# Nanobody designs against ribosomal protein uS8

The target is small ribosomal subunit protein uS8 from Candidatus Levybacteria.

Target sequence: MNYPVGDFLIRIKNAYMAGKKEVVAPSSKNILAISKILEEEGYIKKTKENKEERKIIVELSYSGRIPALSDVKLVSKPSVHEYFGKRKLMRATRAHGISVVTTNKGIMTSKKARSIGVGGELICHIS

Starting nanobody, numbered sequentially rather than by an antibody scheme: DVQLQASGGGSVQAGGSLRLSCVASQNIFDVYPIGWYRQVPGSQRERVALIRDSFRSYAGSVEGRFTISRDNAKNSIYLQMNNLKPEDSAVYYCRAALADYYWGQGTQVTVSS

Modelled complex:
Amino acid sequence: MNYPVGDFLIRIKNAYMAGKKEVVAPSSKNILAISKILEEEGYIKKTKENKEERKIIVELSYSGRIPALSDVKLVSKPSVHEYFGKRKLMRATRAHGISVVTTNKGIMTSKKARSIGVGGELICHIS
Amino acid sequence: DVQLQASGGGSVQAGGSLRLSCVASQNIFDVYPIGWYRQVPGSQRERVALIRDSFRSYAGSVEGRFTISRDNAKNSIYLQMNNLKPEDSAVYYCRAALADYYWGQGTQVTVSS
């Protein structure tokens, strides 16, 4: 992949496909931020940071044999900025998964970006 | 703002059971992941269970003893806690994965040995 966040997400997807229990990755501000989003949204079980070795340890989550994350779709080009009102944000799509955006206030889900009224550039879809 | 109300806490002897309930002020449970968290004074909050659609996961310390469930007809999320241990004593909170981290007041669970 062309960038560290994309490489990290694909590493997570591949680890799930291989049935692994955890993934070790280099720590960075952006990788930690997206790992915490995955944790909050239930796509991974836990993020642990080893600041001394500059690594994170991502504990993967399964329900029985079913992985918490089934797919990552990296966006081949940036989406346009979008701003939606409160009602549209509360009626967010019923489709499975989340969209992750980069904004001037950091990496967040599109749901959060709409909630705080910021625009951003789409990074990926996770399901 | 969405308000989440956790209830059903209480005191119980070790080995006992409790069922916690979470009700939201708006219909959000079929859209957002819902987690149960607990906090002992002086410690960080720990997520003990999460439900997202049909996917459910648990912290290792409670796996096999706790069960999270959703009742869409009652707009409620439940945490069934069986075989309780003194280390399960904490304030329990429910939380939706929304933009803001509103925790509410929680519900106290106390397990005596």
């Amino acid at each position: 992949m062309n960038y560290p966040v994309g490489d990290f997400l694909i590493r997570i997807k591949n680890a799930y496909m291989a049935g692994k229990k955890e993934v070790v990755a280099p720590s960075s501000k952006n990788i930690l931020a997206i790992s915490k989003i995955l944790e909050e949204e239930g796509y991974i079980k836990k993020t642990k940071e080893n600041k001394e070795e500059r690594k994170i340890i991502v504990e993967l989550s399964y329900s029985g044999r079913i992985p918490a994350l089934s797919d990552v779709k990296l966006v081949s080009k940036p989406s346009v900025h979008e701003y939606f009102g409160k009602r549209k944000l509360m009626r967010a799509t019923r489709a499975h998964g989340i969209s992750v955006v980069t904004t001037n206030k950091g990496i967040m889900t599109s749901k959060k970006a709409r909630s705080i009224g910021v625009g951003g550039e789409l990074i990926c879809h996770i399901s | 703002d969405v308000q989440l109300q956790a209830s059903g806490g209480g005191s119980v002897q070790a080995g006992g059971s409790l069922r916690l309930s979470c009700v939201a002020s708006q219909n959000i449970f079929d859209v957002y992941p819902i987690g149960w968290y607990r906090q002992v004074p002086g410690s960080q909050r720990e997520r003990v269970a999460l439900i997202r659609d049909s996917f459910r996961s648990y912290a290792g310390s409670v796996e096999g003893r706790f069960t999270i469930s959703r009742d869409n007809a009652k707009n409620s999320i439940y945490l069934q806690m069986n075989n309780l241990k003194p280390e399960d004593s904490a304030v329990y909170y429910c939380r939706a994965a929304l933009a803001d981290y509103y925790w509410g007041q929680g519900t106290q669970v106390t397990v005596s040995s």

All structures and binding effects described here are computed predictions, not measurements.

## The CDR loops and the target's Glu40 and Glu41

Step 1 changes the binder's aspartate 53 to glycine, arginine 56 to isoleucine and aspartate 100 to threonine. The variant is predicted to bind better than the starting design and becomes the reference, the design to beat. In CDR2, Arg56 only grazes target Ser63, whereas Ile56 hydrogen-bonds to it through the main chain, suggesting a better-seated loop. Positions 53 and 100 have no lasting contact either way. Binder Arg52 switches a backbone hydrogen bond from target Glu41 to Gly42, and binder Arg95 gains one to target Glu40. No single change can take the credit.

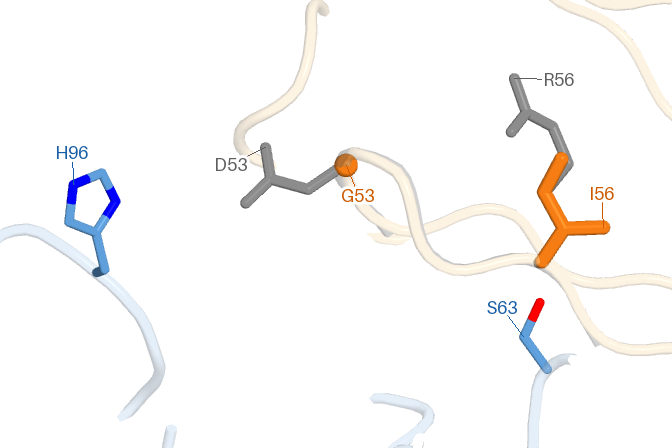
Arginine 56 to isoleucine and aspartate 53 to glycine near target Ser63 and His96, with old side chains gray, new ones orange and target residues blue. Here and below, any dashes link polar atoms that lie close in one sampled model; only those that persist from model to model count as bonds in the text.

Step 2 changes isoleucine 34 to methionine and tyrosine 101 to alanine. The complex is likely looser than with the reference. Position 34 stays out of contact, but in CDR3 alanine gives up the tyrosine's packing against target Glu40. Binder Arg95 also loses its salt bridge to that glutamate, so the ring may help organize this patch.

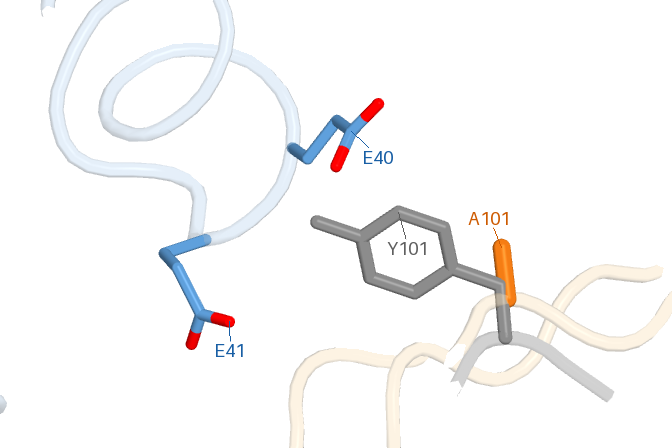
Tyrosine 101 to alanine beside target Glu40 and Glu41.

Step 3 changes tyrosine 32 to serine and proline 33 to valine, both in CDR1. Predicted binding is enhanced, and this becomes the reference. Valine rests against target Glu41 as proline does, while serine drops a faint contact with target Lys111. Binder Ala97 and Leu98 lose their main-chain hydrogen bonds to that lysine, so the contacts do not explain the gain.

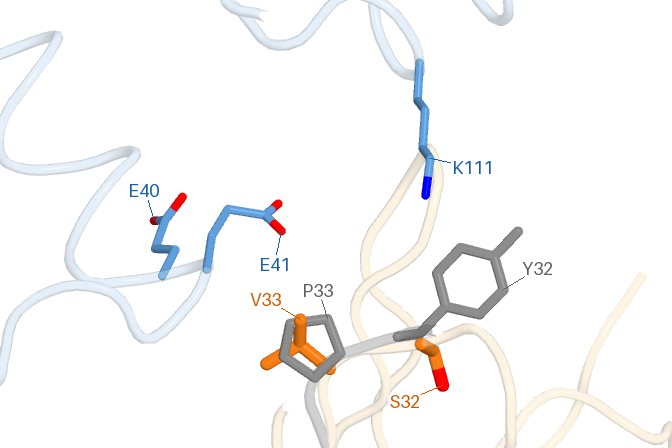
Proline 33 to valine and tyrosine 32 to serine, with target Glu40, Glu41 and Lys111.

## CDR2 and the target's Ser61 to Ala68 loop

Step 4 changes arginine 52 to glutamate and phenylalanine 55 to arginine. Predicted binding deteriorates sharply, and the binder cannot be placed reliably. In the reference, Arg52 lies against target Tyr43 and hydrogen-bonds to the backbone of target Ala68, while Phe55 covers target Ser61, Tyr62, Ser63, Pro67 and Ala68. Glutamate cannot donate that bond and brings negative charge near an acidic patch, though either change could contribute.

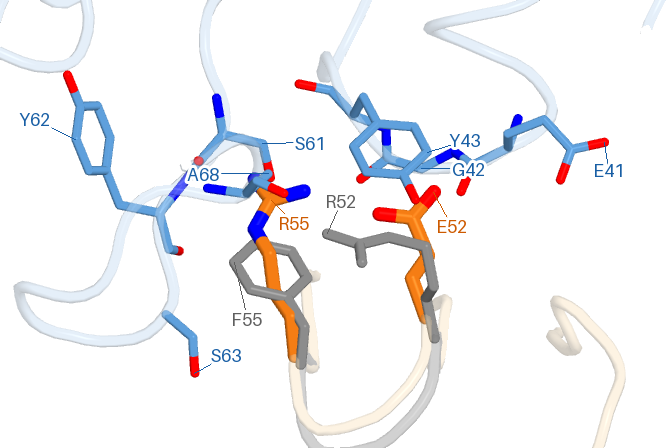
Phenylalanine 55 to arginine and arginine 52 to glutamate, overlaid on the reference pose near target Tyr43, Ser61 to Ser63 and Ala68.

## CDR1 and CDR3 near the target's helices

Step 5 changes valine 33 to asparagine and alanine 99 to glutamine. The pair probably makes little difference to binding, and the reference stays. Asn33 only brushes target Glu41, and Gln99 trades alanine's packing against target Lys111 for glancing contacts there and around target Arg94. The binder repositions, losing the Ile56 bond to target Ser63 but linking its Tyr37 to the backbone of target Glu40, which may compensate.

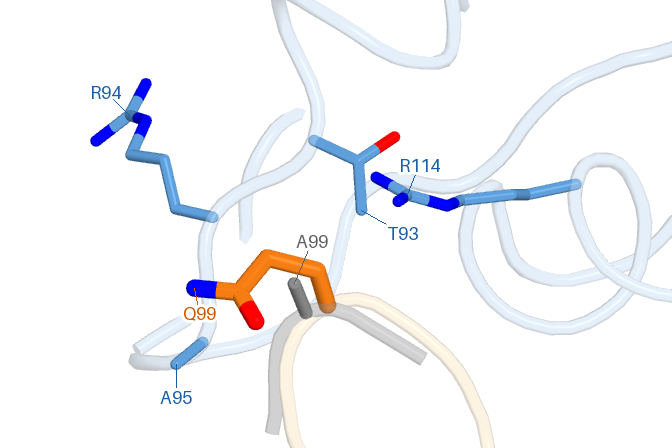
Alanine 99 to glutamine near target Thr93, Arg94, Ala95 and Arg114, with the old binder overlaid on the new pose.

Step 6 changes valine 31 to phenylalanine, isoleucine 34 to methionine and alanine 97 to leucine. This mutant should bind about as well as the reference and is not kept. Positions 31 and 34 remain off the interface. Leucine reaches target Glu40 and Glu41, which alanine does not, but the added contact brings no evident gain in this combination.

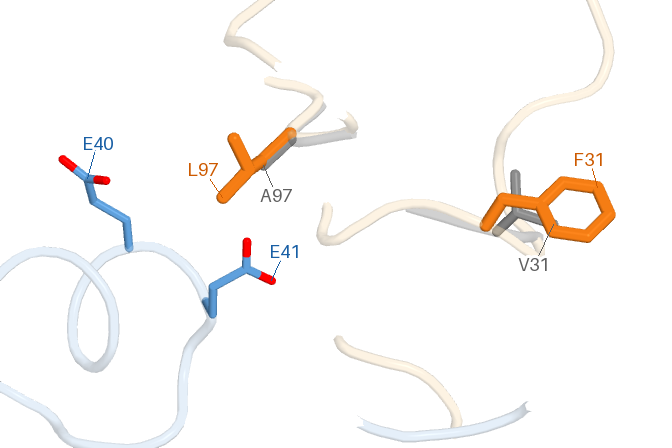
Alanine 97 to leucine and valine 31 to phenylalanine, with target Glu40 and Glu41.

## Contacts with target Glu41, Ser63 and their neighbors

Step 7 changes valine 33 to threonine, isoleucine 56 to lysine and tyrosine 101 to alanine. The variant is thought to be much less able to bind. Lys56 keeps the main-chain bond to target Ser63. However, Thr33 leaves target Glu41, and Ala101 forfeits the tyrosine's packing and hydrogen bond with target Glu40. As the binder moves, its Arg47 and Arg95 lose backbone bonds to target Ile44 and Glu40, respectively.

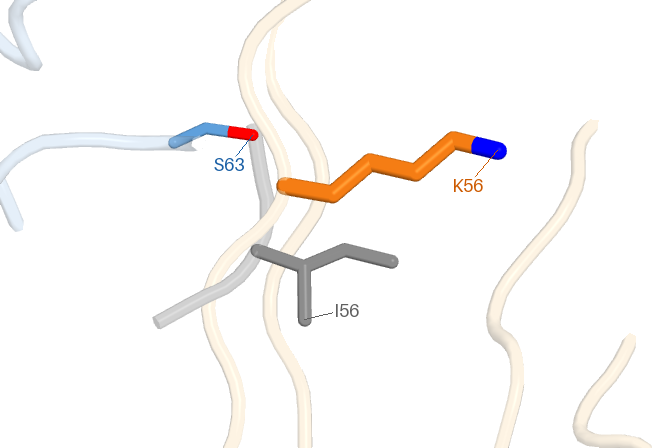
Isoleucine 56 to lysine beside target Ser63.

Step 8 changes valine 33 to isoleucine, phenylalanine 55 to aspartate and isoleucine 56 to threonine. The complex is likely far looser, with no dependable binding geometry. Aspartate is short and charged, plausibly a poor substitute for a ring spread across the target's Ser61 to Ala68 loop, but the other changes also affect contacting residues.

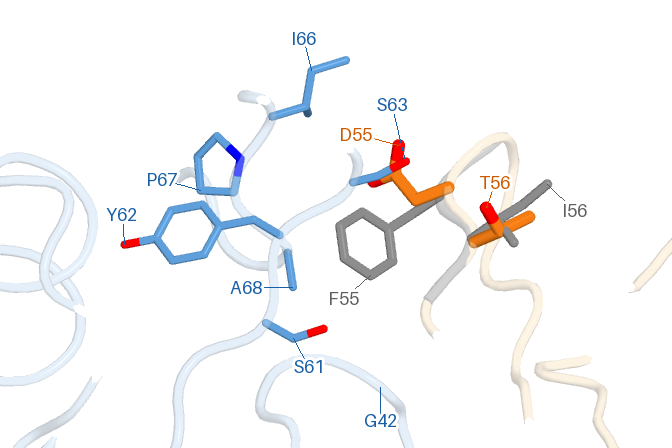
Phenylalanine 55 to aspartate and isoleucine 56 to threonine, overlaid on the reference pose near target Ser61 to Ser63 and Ile66 to Ala68.

Step 9 changes valine 33 to leucine and tyrosine 101 to phenylalanine. Predicted binding is greatly diminished. Leu33 keeps only slight contact with target Glu41. Phe101, lacking the hydroxyl, leaves target Glu40 for Lys111 and Lys112. The displaced binder gains a salt bridge from Arg95 to target Glu41, but loses the same arginine backbone bonds as in step 7. Even conservative changes can apparently unseat it.

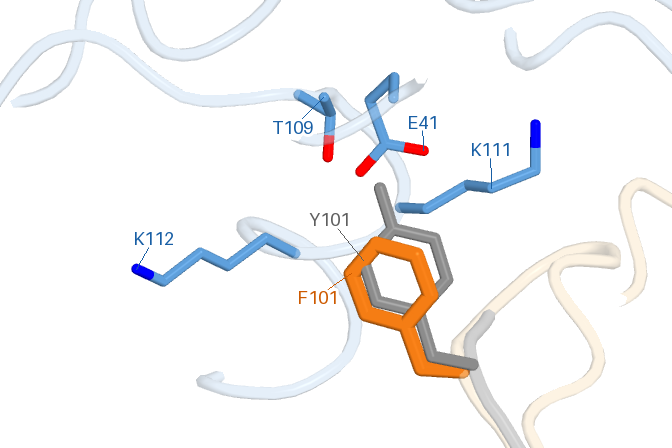
Tyrosine 101 to phenylalanine near target Glu41, Thr109, Lys111 and Lys112, with the old binder overlaid on the new pose.

Step 10 changes arginine 52 to tyrosine and tyrosine 101 to valine. Relative to the reference, predicted binding falls steeply, and no trustworthy placement emerges. A rigid ring probably cannot copy the way arginine lies along target Tyr43 while reaching the backbone of target Ala68. Valine also lacks the hydroxyl that binder Tyr101 offers target Glu40, so the cause is not isolated.

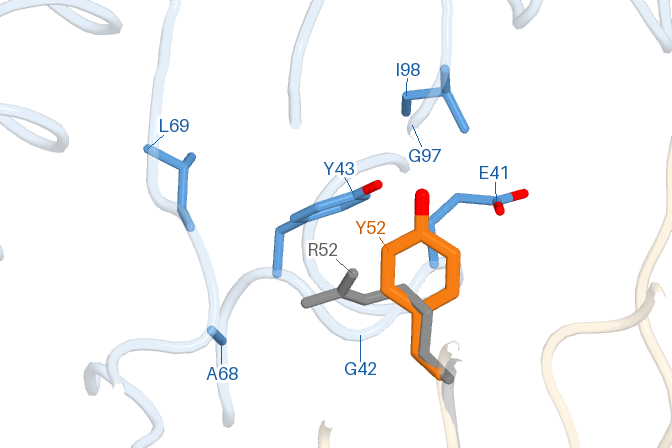
Arginine 52 to tyrosine, overlaid on the reference pose near target Glu41, Gly42, Tyr43 and Ala68.

Step 11 changes phenylalanine 55 to arginine and alanine 99 to phenylalanine. Together they probably leave binding about the same, and neither is kept. In a shifted arrangement, Arg55 lies against target Ile66 and Ala68 and takes over from binder Arg52 in bonding to the Ala68 backbone. Phe99 merely skims target Lys111 and Arg114. Since Arg55 is tolerated here, Glu52 is the likelier culprit in step 4.

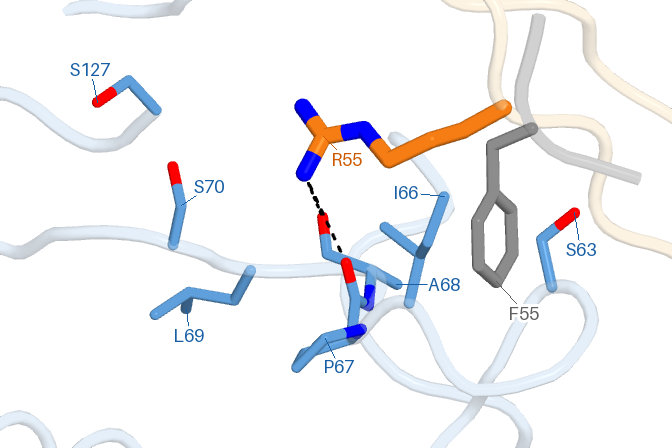
Phenylalanine 55 to arginine near target Ser63, Ile66, Pro67 and Ala68.

Step 12 changes valine 31 to phenylalanine, serine 54 to asparagine and tyrosine 101 to serine. The mutant should bind much as the reference does, and the reference stands. Positions 31 and 54 have no lasting contact before or after. Ser101 gives up the tyrosine's hold on target Glu40, but binder Arg95 now leans against that glutamate and may stand in for the ring.

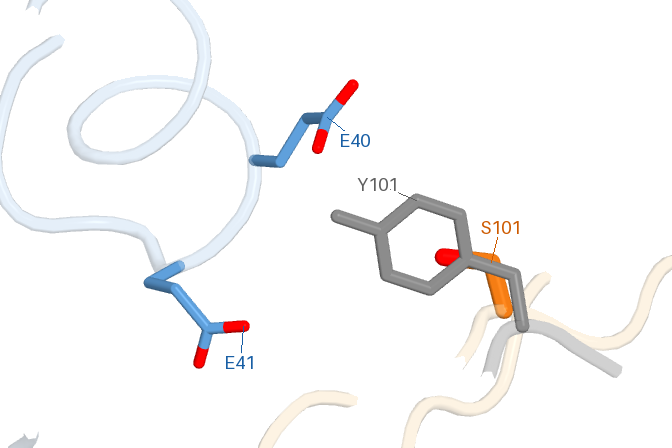
Tyrosine 101 to serine beside target Glu40 and Glu41.

Step 13 changes valine 33 to arginine and isoleucine 56 to threonine. This variant is expected to be far less able to bind. Arg33 looks well matched locally, with a salt bridge to target Glu41 and a hydrogen bond to target Tyr43. Yet the binder moves: its Arg52 leaves target Tyr43, its Leu50 leaves target Gly42, and its Arg47 loses target Ile44. Thr56 also loses the bond to target Ser63. The new charge pairing seems not to repay these losses.

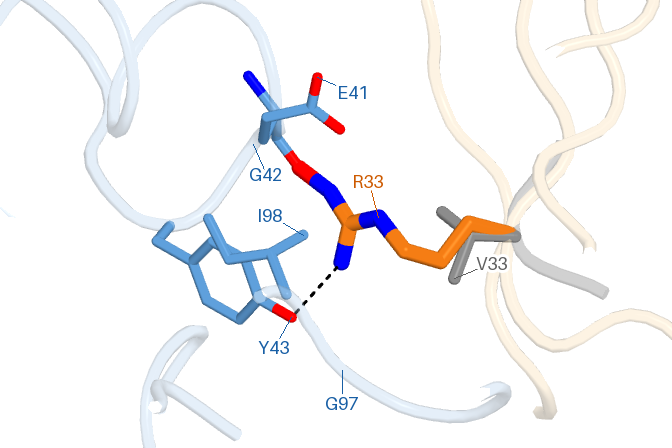
Valine 33 to arginine near target Glu41, Gly42 and Tyr43, with the old binder overlaid on the new pose.

## The Ser61 and Glu40 sides of the site

Step 14 changes serine 57 to asparagine and tyrosine 101 to glycine. The complex is likely looser than with the reference. Where serine just grazes target Ser61, asparagine hydrogen-bonds to it and to the backbone of target Tyr62. However, Gly101 makes no lasting contact, and binder Arg95 loses its bond to the backbone of target Glu40, which may outweigh the new bonds.

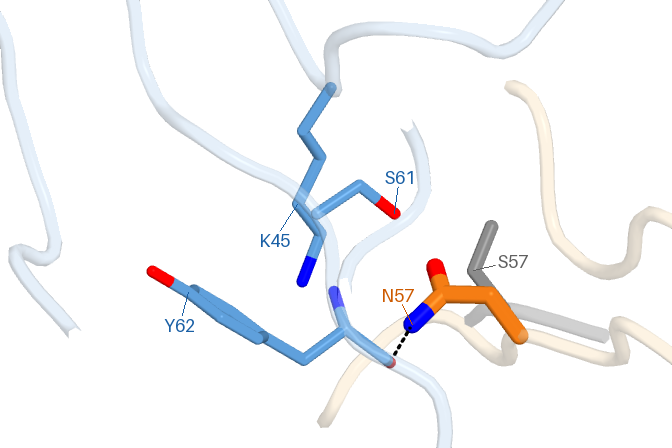
Serine 57 to asparagine near target Lys45, Ser61 and Tyr62.

Step 15 changes alanine 97 to leucine and tyrosine 101 to alanine. Predicted binding is enhanced, making this the new reference. Ala101 drops the contact with target Glu40, but Leu97 settles against target Glu40 and Glu41, presumably along their nonpolar stems. Binder Leu98 regains its main-chain bond to target Lys111. Neither change brings a gain in its earlier combinations, suggesting that leucine pays off once the tyrosine vacates the patch.

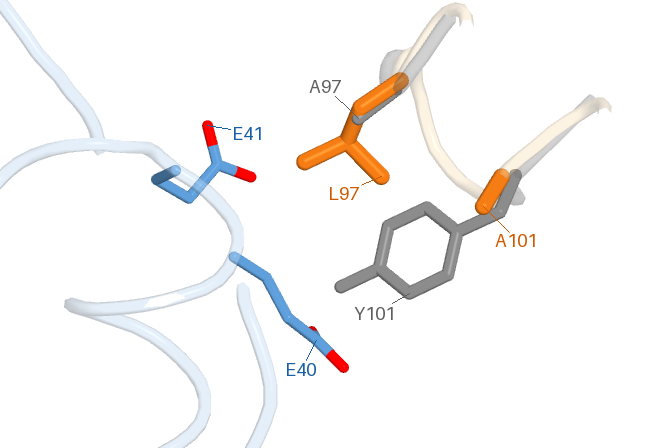
Alanine 97 to leucine and tyrosine 101 to alanine beside target Glu40 and Glu41.

## Position 55 and the CDR3 contacts

Step 16 changes phenylalanine 55 to leucine, arginine 95 to glycine and alanine 99 to arginine. Predicted binding deteriorates severely, and the binder has no reliable position. Leucine offers less surface than the ring, and glycine cannot reproduce the arginine's bond to the backbone of target Glu40. Arg99 puts positive charge where alanine brushes target Lys111 and Lys112. Any of these could contribute.

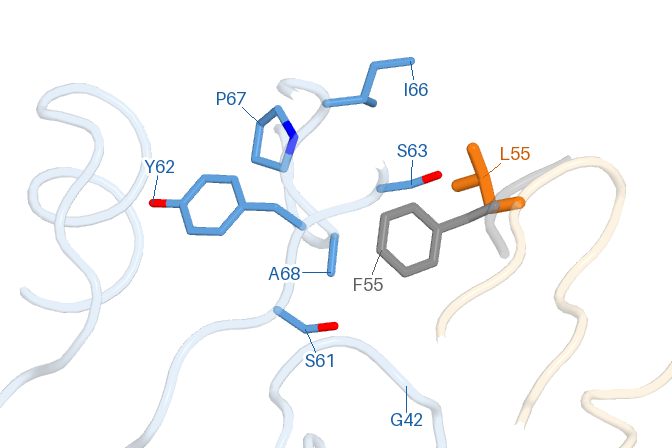
Phenylalanine 55 to leucine, overlaid on the reference pose near target Ser61 to Ser63 and Ile66 to Ala68.

Step 17 changes phenylalanine 55 to threonine, tyrosine 58 to methionine and leucine 97 to aspartate. These changes probably impair binding greatly. Of the ring's broad footprint, Thr55 keeps only target Ala68. Met58 grazes target Lys45 as tyrosine does. Asp97 abandons the target's glutamates, perhaps repelled, for a salt bridge with target Lys111. The binder shifts, and its Arg52 loses the backbone bonds to target Gly42 and Ala68.

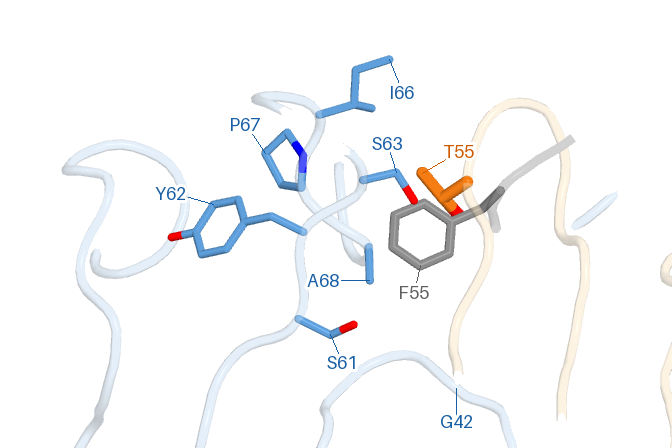
Phenylalanine 55 to threonine near target Gly42, Ser61 to Ser63 and Ile66 to Ala68.

## What the target asks of a binder

The best design comes from step 15 and carries Ser32, Val33, Gly53, Ile56, Leu97, Thr100 and Ala101. It is predicted to bind far better than the start, with a confidently modelled interface.

Final sequence: DVQLQASGGGSVQAGGSLRLSCVASQNIFDVSVIGWYRQVPGSQRERVALIRGSFISYAGSVEGRFTISRDNAKNSIYLQMNNLKPEDSAVYYCRALLATAYWGQGTQVTVSS

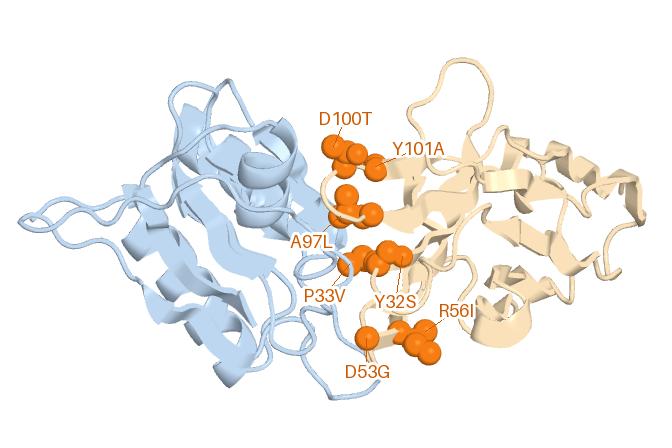
The final complex, with the target pale blue, the binder pale orange and side chains that differ from the start as orange spheres.

The predictions favor binder arginines that hydrogen-bond to the target's backbone: Arg47 to Glu39 and Ile44, Arg52 to Gly42 and Ala68, and Arg95 to Glu40. Binder Leu50 covers target Gly42, while the main chains of binder Ile56 and Leu98 bond to target Ser63 and Lys111, respectively.

They also favor a large side chain at binder position 55, against the target's Ser61 to Ala68 loop. Phenylalanine serves, and arginine is tolerated in one combination. At target Glu40 and Glu41, the preferred arrangement is nonpolar Leu97 with a small Ala101. Valine is the safest choice tried at binder position 33.

The predictions argue against replacing Arg52 or Arg95, shrinking position 55, enlarging position 33 or making position 97 acidic, although each is tested only alongside other changes. Above all, they disfavor gaining a salt bridge at the cost of the backbone hydrogen bonds that appear to seat the binder.